# Side-chain swaps in a minibinder against a Pam3 gp18 domain protein

A histidine on a target strand, its backbone paired with the binder's, marked this site, with acidic and nonpolar side chains nearby. The target was a cyanophage baseplate Pam3 plug gp18 domain-containing protein from Bacillota, and the binder a 94-residue minibinder. All structures and binding outcomes were computed, not measured.

Target: MRDRIIVKKELIPYGFNIALGKDKFNMRFAYNKRADLFTVSLYRDGKLLCHAEPIVYGVPLFRDIYESGVFPMPDIVPLDESGQEQAVTWENFGETVFLTIDNGK

Starting binder: MAKSVEELFEEFKEKLKDYYEKLSEEEKKELEKAFKEALYYARKGKPNPPSDLKGQIPFVKKFVKDGKIKYRFYLLKRDKNGRLRILFSVEIEQ

Structure prediction before any mutation:
Amino acid sequence: MRDRIIVKKELIPYGFNIALGKDKFNMRFAYNKRADLFTVSLYRDGKLLCHAEPIVYGVPLFRDIYESGVFPMPDIVPLDESGQEQAVTWENFGETVFLTIDNGK
Amino acid sequence: MAKSVEELFEEFKEKLKDYYEKLSEEEKKELEKAFKEALYYARKGKPNPPSDLKGQIPFVKKFVKDGKIKYRFYLLKRDKNGRLRILFSVEIEQ
């Protein structure tokens, strides 16, 4: 079982500071009801790295814009490790689908 | 000086010319409206407003790479299992 970032959907929009690998980041979450789509914005040292990264089942966050030494080293992937879910939805996010962390790229 | 929303939309159209030219005039107007609205919100750091383009979701994220501000425009669609699929995406530099 991989480590997880715990997001409390009832608190969205909100954010928190988090250590990912050796570095500190701030993540801020939002939810679009009409699209049933969560997003996350990422900051480092008070500077924006990405606004509104879509949280898509099985897709590592920030993969397409990754820069070594800038973005979080671990893969952060929205998954249900039991394999029963196939999408990120309001109903399952933070319940069965979690932001899983893979430090062993 | 940052490019206008109109300038960014023209670059978007050029990059996706083949797709864009196949759209009806009504679809072109709807896409332009949805793109400009999503881009406006992304530039302000706000959540994208929802738009529905024939069951597709236009979406824009903003990011910084190599000290430059960039946008990625997506057209997303939910499949029958509820998974979001990317129909296309285009990267545009501010």

Each design was compared with the baseline, the best design up to that point. All swaps were in the binder.

## Design 1: I57W and R72K

With I57W and R72K in place, predicted binding fell. Ile57, on the binder's first strand, had rested against target Ala35, whereas tryptophan found no stable contact. Lys72, on the second strand, preserved the salt bridge to target Asp64, making the bulky tryptophan the likelier cause.

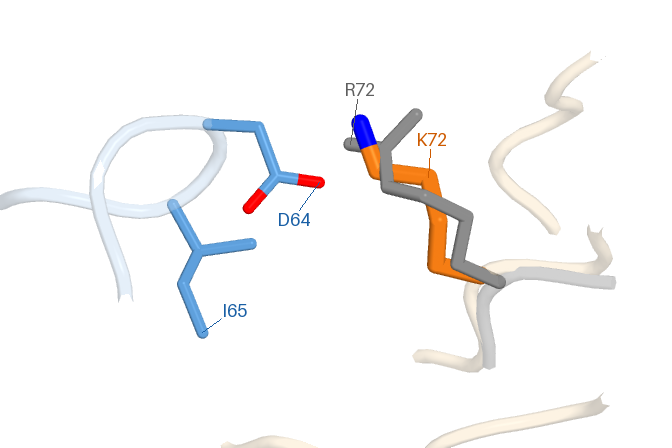
R72K beside target Asp64 and Ile65, with the old side chain gray, the new one orange and target residues blue. Dashes in these pictures mark polar contacts in a single prediction; a bond that most other predictions lack is treated as absent in the text.

## Design 2: A42G and K61E

For A42G and K61E, the computed verdict was strongly unfavorable. The binder's first-strand Lys61 had bridged target Glu53 and Asp64. Glutamate lost both bridges and put negative charge beside Glu53, suggesting repulsion. Glycine may also have loosened the binder's second helix.

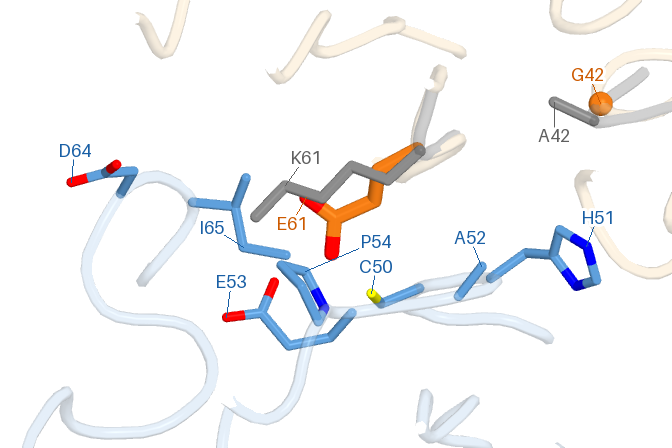
K61E and A42G with target His51, Glu53 and Asp64.

## Design 3: K61N and Y74A

K61N with Y74A seemed to hurt modelled binding badly. Neutral Asn61 hydrogen-bonded to the backbone of target His51 but could not replace lysine's salt bridges. On the second strand, alanine removed tyrosine's hydrogen bond to target Asp64, so both swaps took partners from the acidic patch.

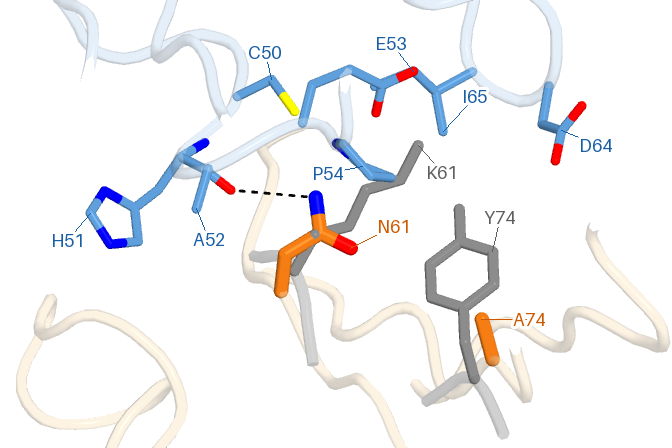
K61N and Y74A with target His51, Glu53 and Asp64.

## Design 4: F59M and I92V

Swapping in F59M and I92V gave a stronger predicted binder, which became the baseline. First-strand Phe59 had touched target Leu37, Thr39, Ala52 and Pro54, while flexible methionine kept only Pro54. Binder position 92 had no lasting contact either way. Binder Asp52 newly met target Arg34, but the contacts did not clearly explain the gain.

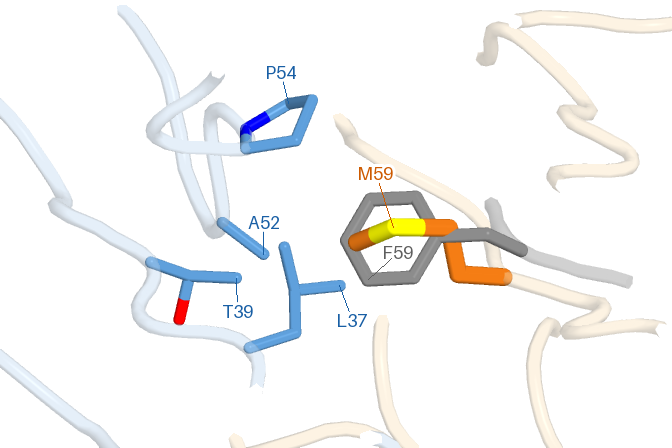
F59M among target Leu37, Thr39, Ala52 and Pro54.

## Design 5: A42S and M59Y

A42S and M59Y yielded a much looser binder in the prediction. Ser42, like alanine, only grazed target His51. Tyr59 added contact with target Leu37 and a hydrogen bond to the Ala52 backbone, but binder Ile57 lost target Ala35. The large ring may have displaced its neighbors, though serine could also have weakened its helix.

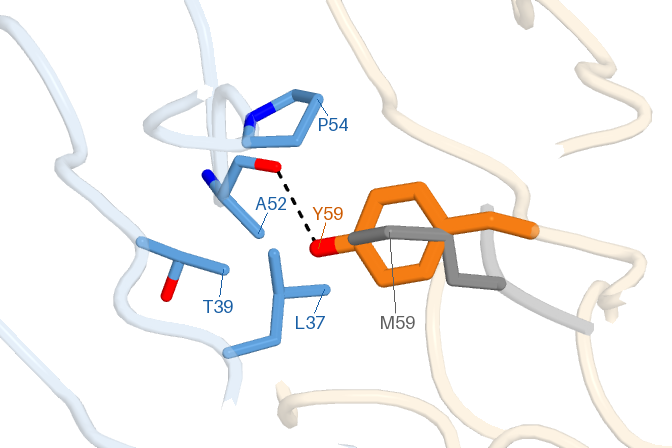
M59Y with target Leu37, Ala52 and Pro54.

## Design 6: K61L and F63M

The computed effect of K61L and F63M was sharply negative. Leu61 lay against target Cys50, Ala52 and Glu53 but offered no charge, and binder Arg72 also lost its salt bridge. Farther along the first strand, Met63 kept phenylalanine's contact with target Ile65 but not Cys50.

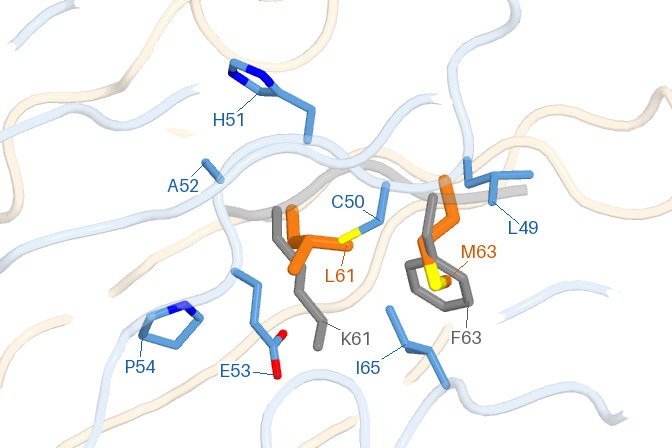
K61L and F63M with target Cys50, Glu53 and Ile65.

## Design 7: K61L and K65E

With K61L and K65E in place, predicted binding fell steeply. Leucine again supplied packing without salt bridges. Binder Lys65 had leaned on target Glu67, where glutamate now set like charges together. Both swaps removed positive charge facing an acidic surface, the probable reason for the loss.

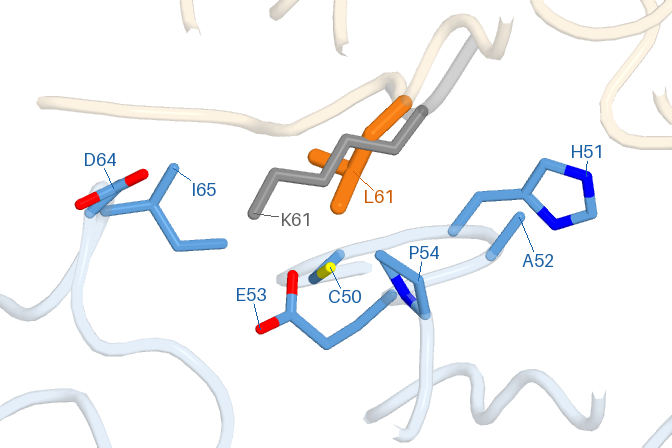
K61L with target Glu53, Asp64 and Ile65.

## Design 8: P49Q and K61R

The modelled verdict on P49Q and K61R was unfavorable. Arg61 retained both salt bridges, and Gln49, like proline, only brushed the target. However, binder Pro50 and Asp52 lost target Arg34, so removing a rigid proline may have unsettled that loop.

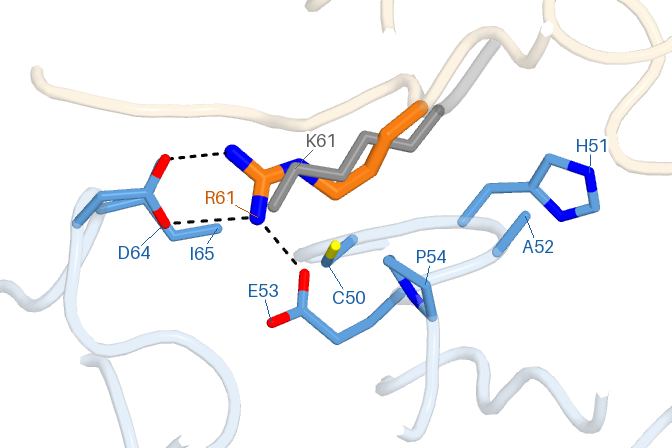
K61R with target Cys50, Glu53 and Asp64.

## Design 9: Y40K and M59H

Y40K with M59H seemed to help predicted binding, and both were carried forward. Position 40, in the binder's second helix, made no consistent contact before or after. His59 kept target Pro54, added Leu37 and hydrogen-bonded to the Ala52 backbone. Tyrosine had done likewise, so histidine's smaller ring perhaps fitted more easily.

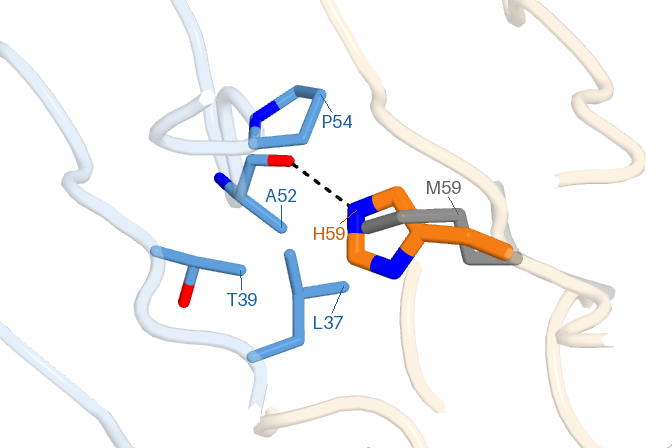
M59H with target Leu37, Ala52 and Pro54.

## Design 10: F63E and R78Y

Swapping in F63E and R78Y left a weaker predicted binder. Glu63 gave up target Cys50 and brought a like charge near Asp64. Second-strand Arg78 had hydrogen-bonded to the backbones of target Ala35 and Asp36, while tyrosine reached only Asp36. Either change could have been costly.

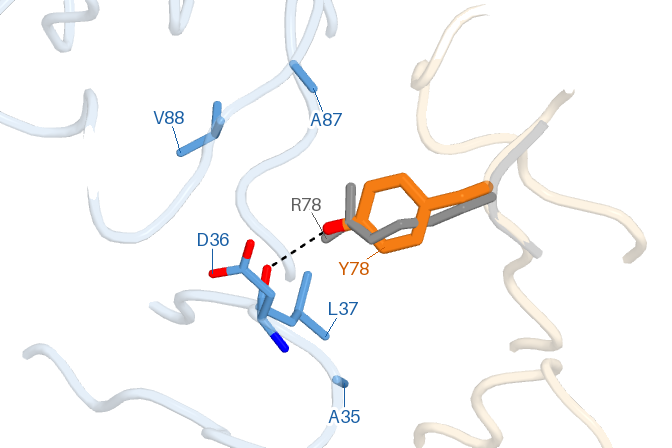
R78Y with target Ala35, Asp36 and Leu37.

## Design 11: K46D and H59N

K46D and H59N yielded a looser modelled binder. The loop backbone of Lys46 had hydrogen-bonded to target His51, which aspartate scarcely reached. Asn59 kept the bond to target Ala52 but lost Pro54, suggesting that this position needed packing as well as polarity.

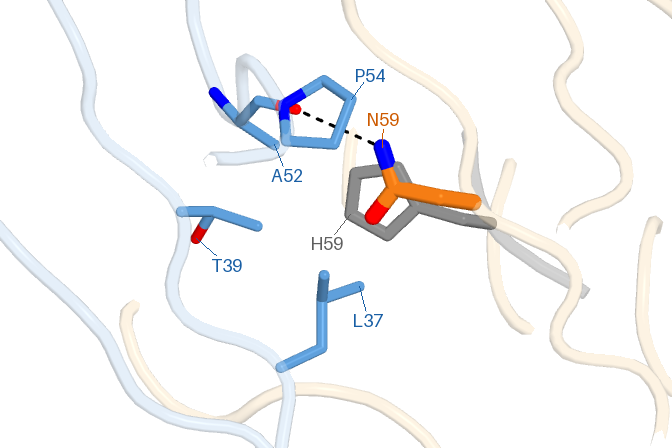
H59N with target Leu37, Ala52 and Pro54.

## Design 12: G45L and L76F

The predicted effect of G45L and L76F was positive, and this design became the baseline. In the binder loop, Leu45 settled against target His51, which glycine had hardly touched. Second-strand Leu76 had only skimmed target Leu37, whereas phenylalanine reached Pro54 and Val56, plausibly burying more nonpolar surface.

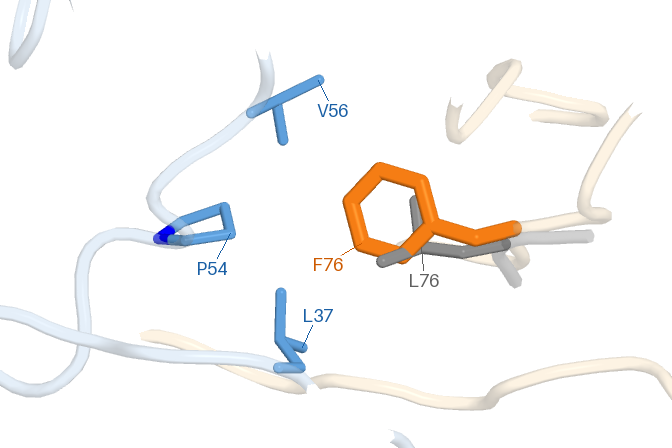
L76F with target Leu37, Pro54 and Val56.

## Design 13: L45N and D52S

With L45N and D52S in place, computed binding stayed about level, and the baseline stood. Asn45 only brushed target His51, while Ser52 came lightly against target Arg34 and binder Ser51 gained a backbone hydrogen bond to it. Either leucine's packing mattered little or the new bond compensated.

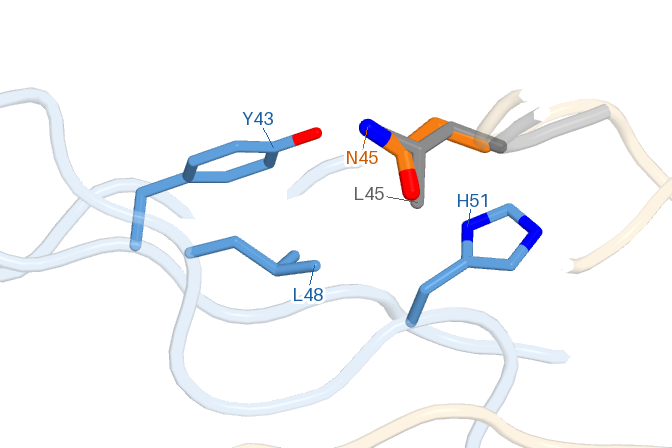
L45N with target Tyr43, Leu48 and His51.

## Design 14: R83N and L84V

For the third-strand swaps R83N and L84V, the predicted verdict was neutral. Asn83 exchanged arginine's hydrogen bond to the target Gln86 backbone for one to the Tyr57 backbone. Val84, still nonpolar, kept leucine's contact with target Val56. Neither swap was retained.

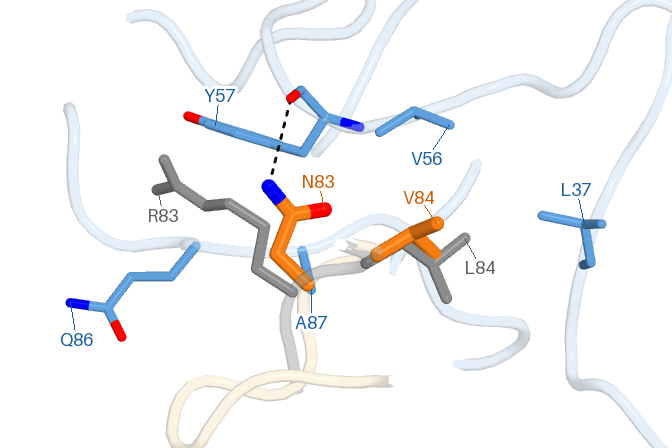
R83N and L84V with target Val56, Tyr57 and Gln86.

## Design 15: L45D and K61R

L45D with K61R seemed to do little to modelled binding, leaving the baseline unchanged. Asp45 lost the close fit against target His51, while Arg61 maintained the bridges to target Glu53 and Asp64. Arginine therefore looked like a workable substitute for lysine.

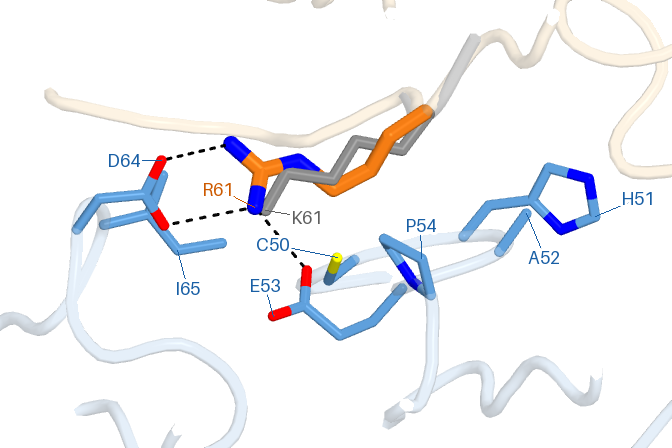
K61R with target Ala52, Glu53 and Asp64.

## Design 16: H59F and K61R

Swapping in H59F and K61R weakened predicted binding. Phe59 touched more target residues than histidine but could not hydrogen-bond to the target Ala52 backbone. Arg61 kept its bridges and had been tolerated alongside L45D, which pointed toward phenylalanine as the cause.

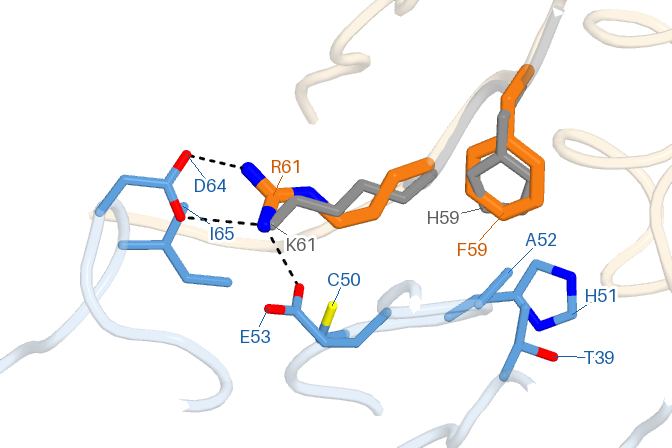
H59F and K61R with target Thr39, Ala52, Glu53 and Asp64.

## Design 17: K62R and L84K

K62R and L84K yielded a binder computed to be roughly equivalent to the baseline, which stayed. First-strand Arg62 lost target Leu48 but kept the backbone pairing with His51. Lys84 traded target Val56 for Leu37 and a hydrogen bond to the Asp36 backbone, a bond that binder Arg78 lost. These exchanges apparently balanced.

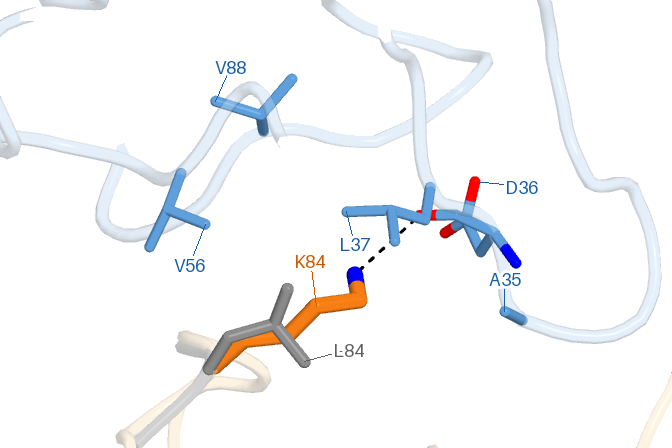
L84K with target Asp36, Leu37 and Val56.

## Design 18: F63Y and R83L

The predicted effect of F63Y and R83L was neutral, and neither was kept. Tyr63 preserved the aromatic contact with target Cys50 and Ile65. Leu83 lost the hydrogen bond to target Gln86 and most contact with Tyr57, suggesting that these contributed little.

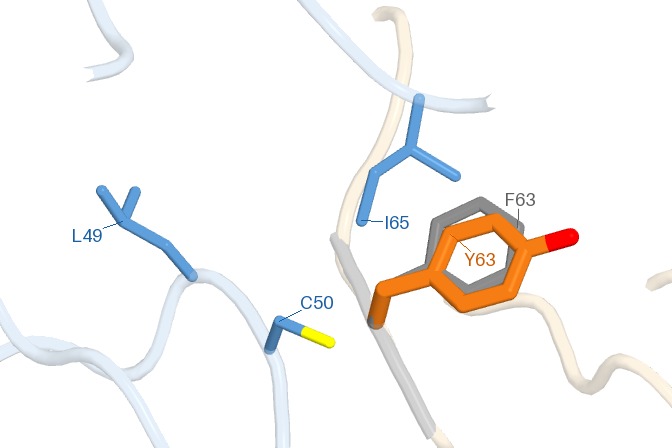
F63Y with target Leu49, Cys50 and Ile65.

## The resulting binder

Design 12 was best overall, with far better predicted binding than the start. It carried Y40K, G45L, F59H, L76F and I92V.

Final binder: MAKSVEELFEEFKEKLKDYYEKLSEEEKKELEKAFKEALKYARKLKPNPPSDLKGQIPHVKKFVKDGKIKYRFYLFKRDKNGRLRILFSVEVEQ

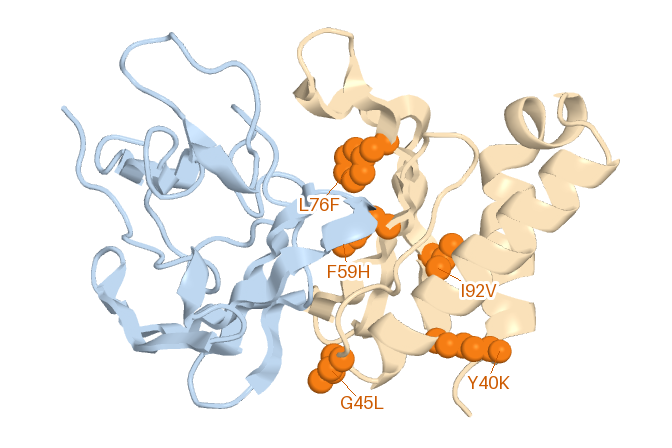
The final complex, with the target pale blue, the binder pale orange and side chains differing from the start as orange spheres.

## What this target wants

Every design paired two swaps, so preferences at single positions remained inferences. Most clearly, the predictions favored lysine or arginine at binder position 61, bridging target Glu53 and Asp64. Every design lacking that charge fared far worse. Nearby, the backbones of binder residues 62 and 64 paired with target His51 and Leu49, and binder Arg72 added another bridge to target Asp64.

Around this core, the predictions favored histidine at binder position 59, combining compact packing with a hydrogen bond, and aromatic rings at 63 and 76 over nonpolar target surface. They also supported keeping binder Lys46, Pro49, Ile57 and Arg78, while positions 45, 83 and 84 tolerated varied chemistry. They argued against acidic side chains at binder positions 61, 63 and 65, tryptophan at 57 and tyrosine at 59.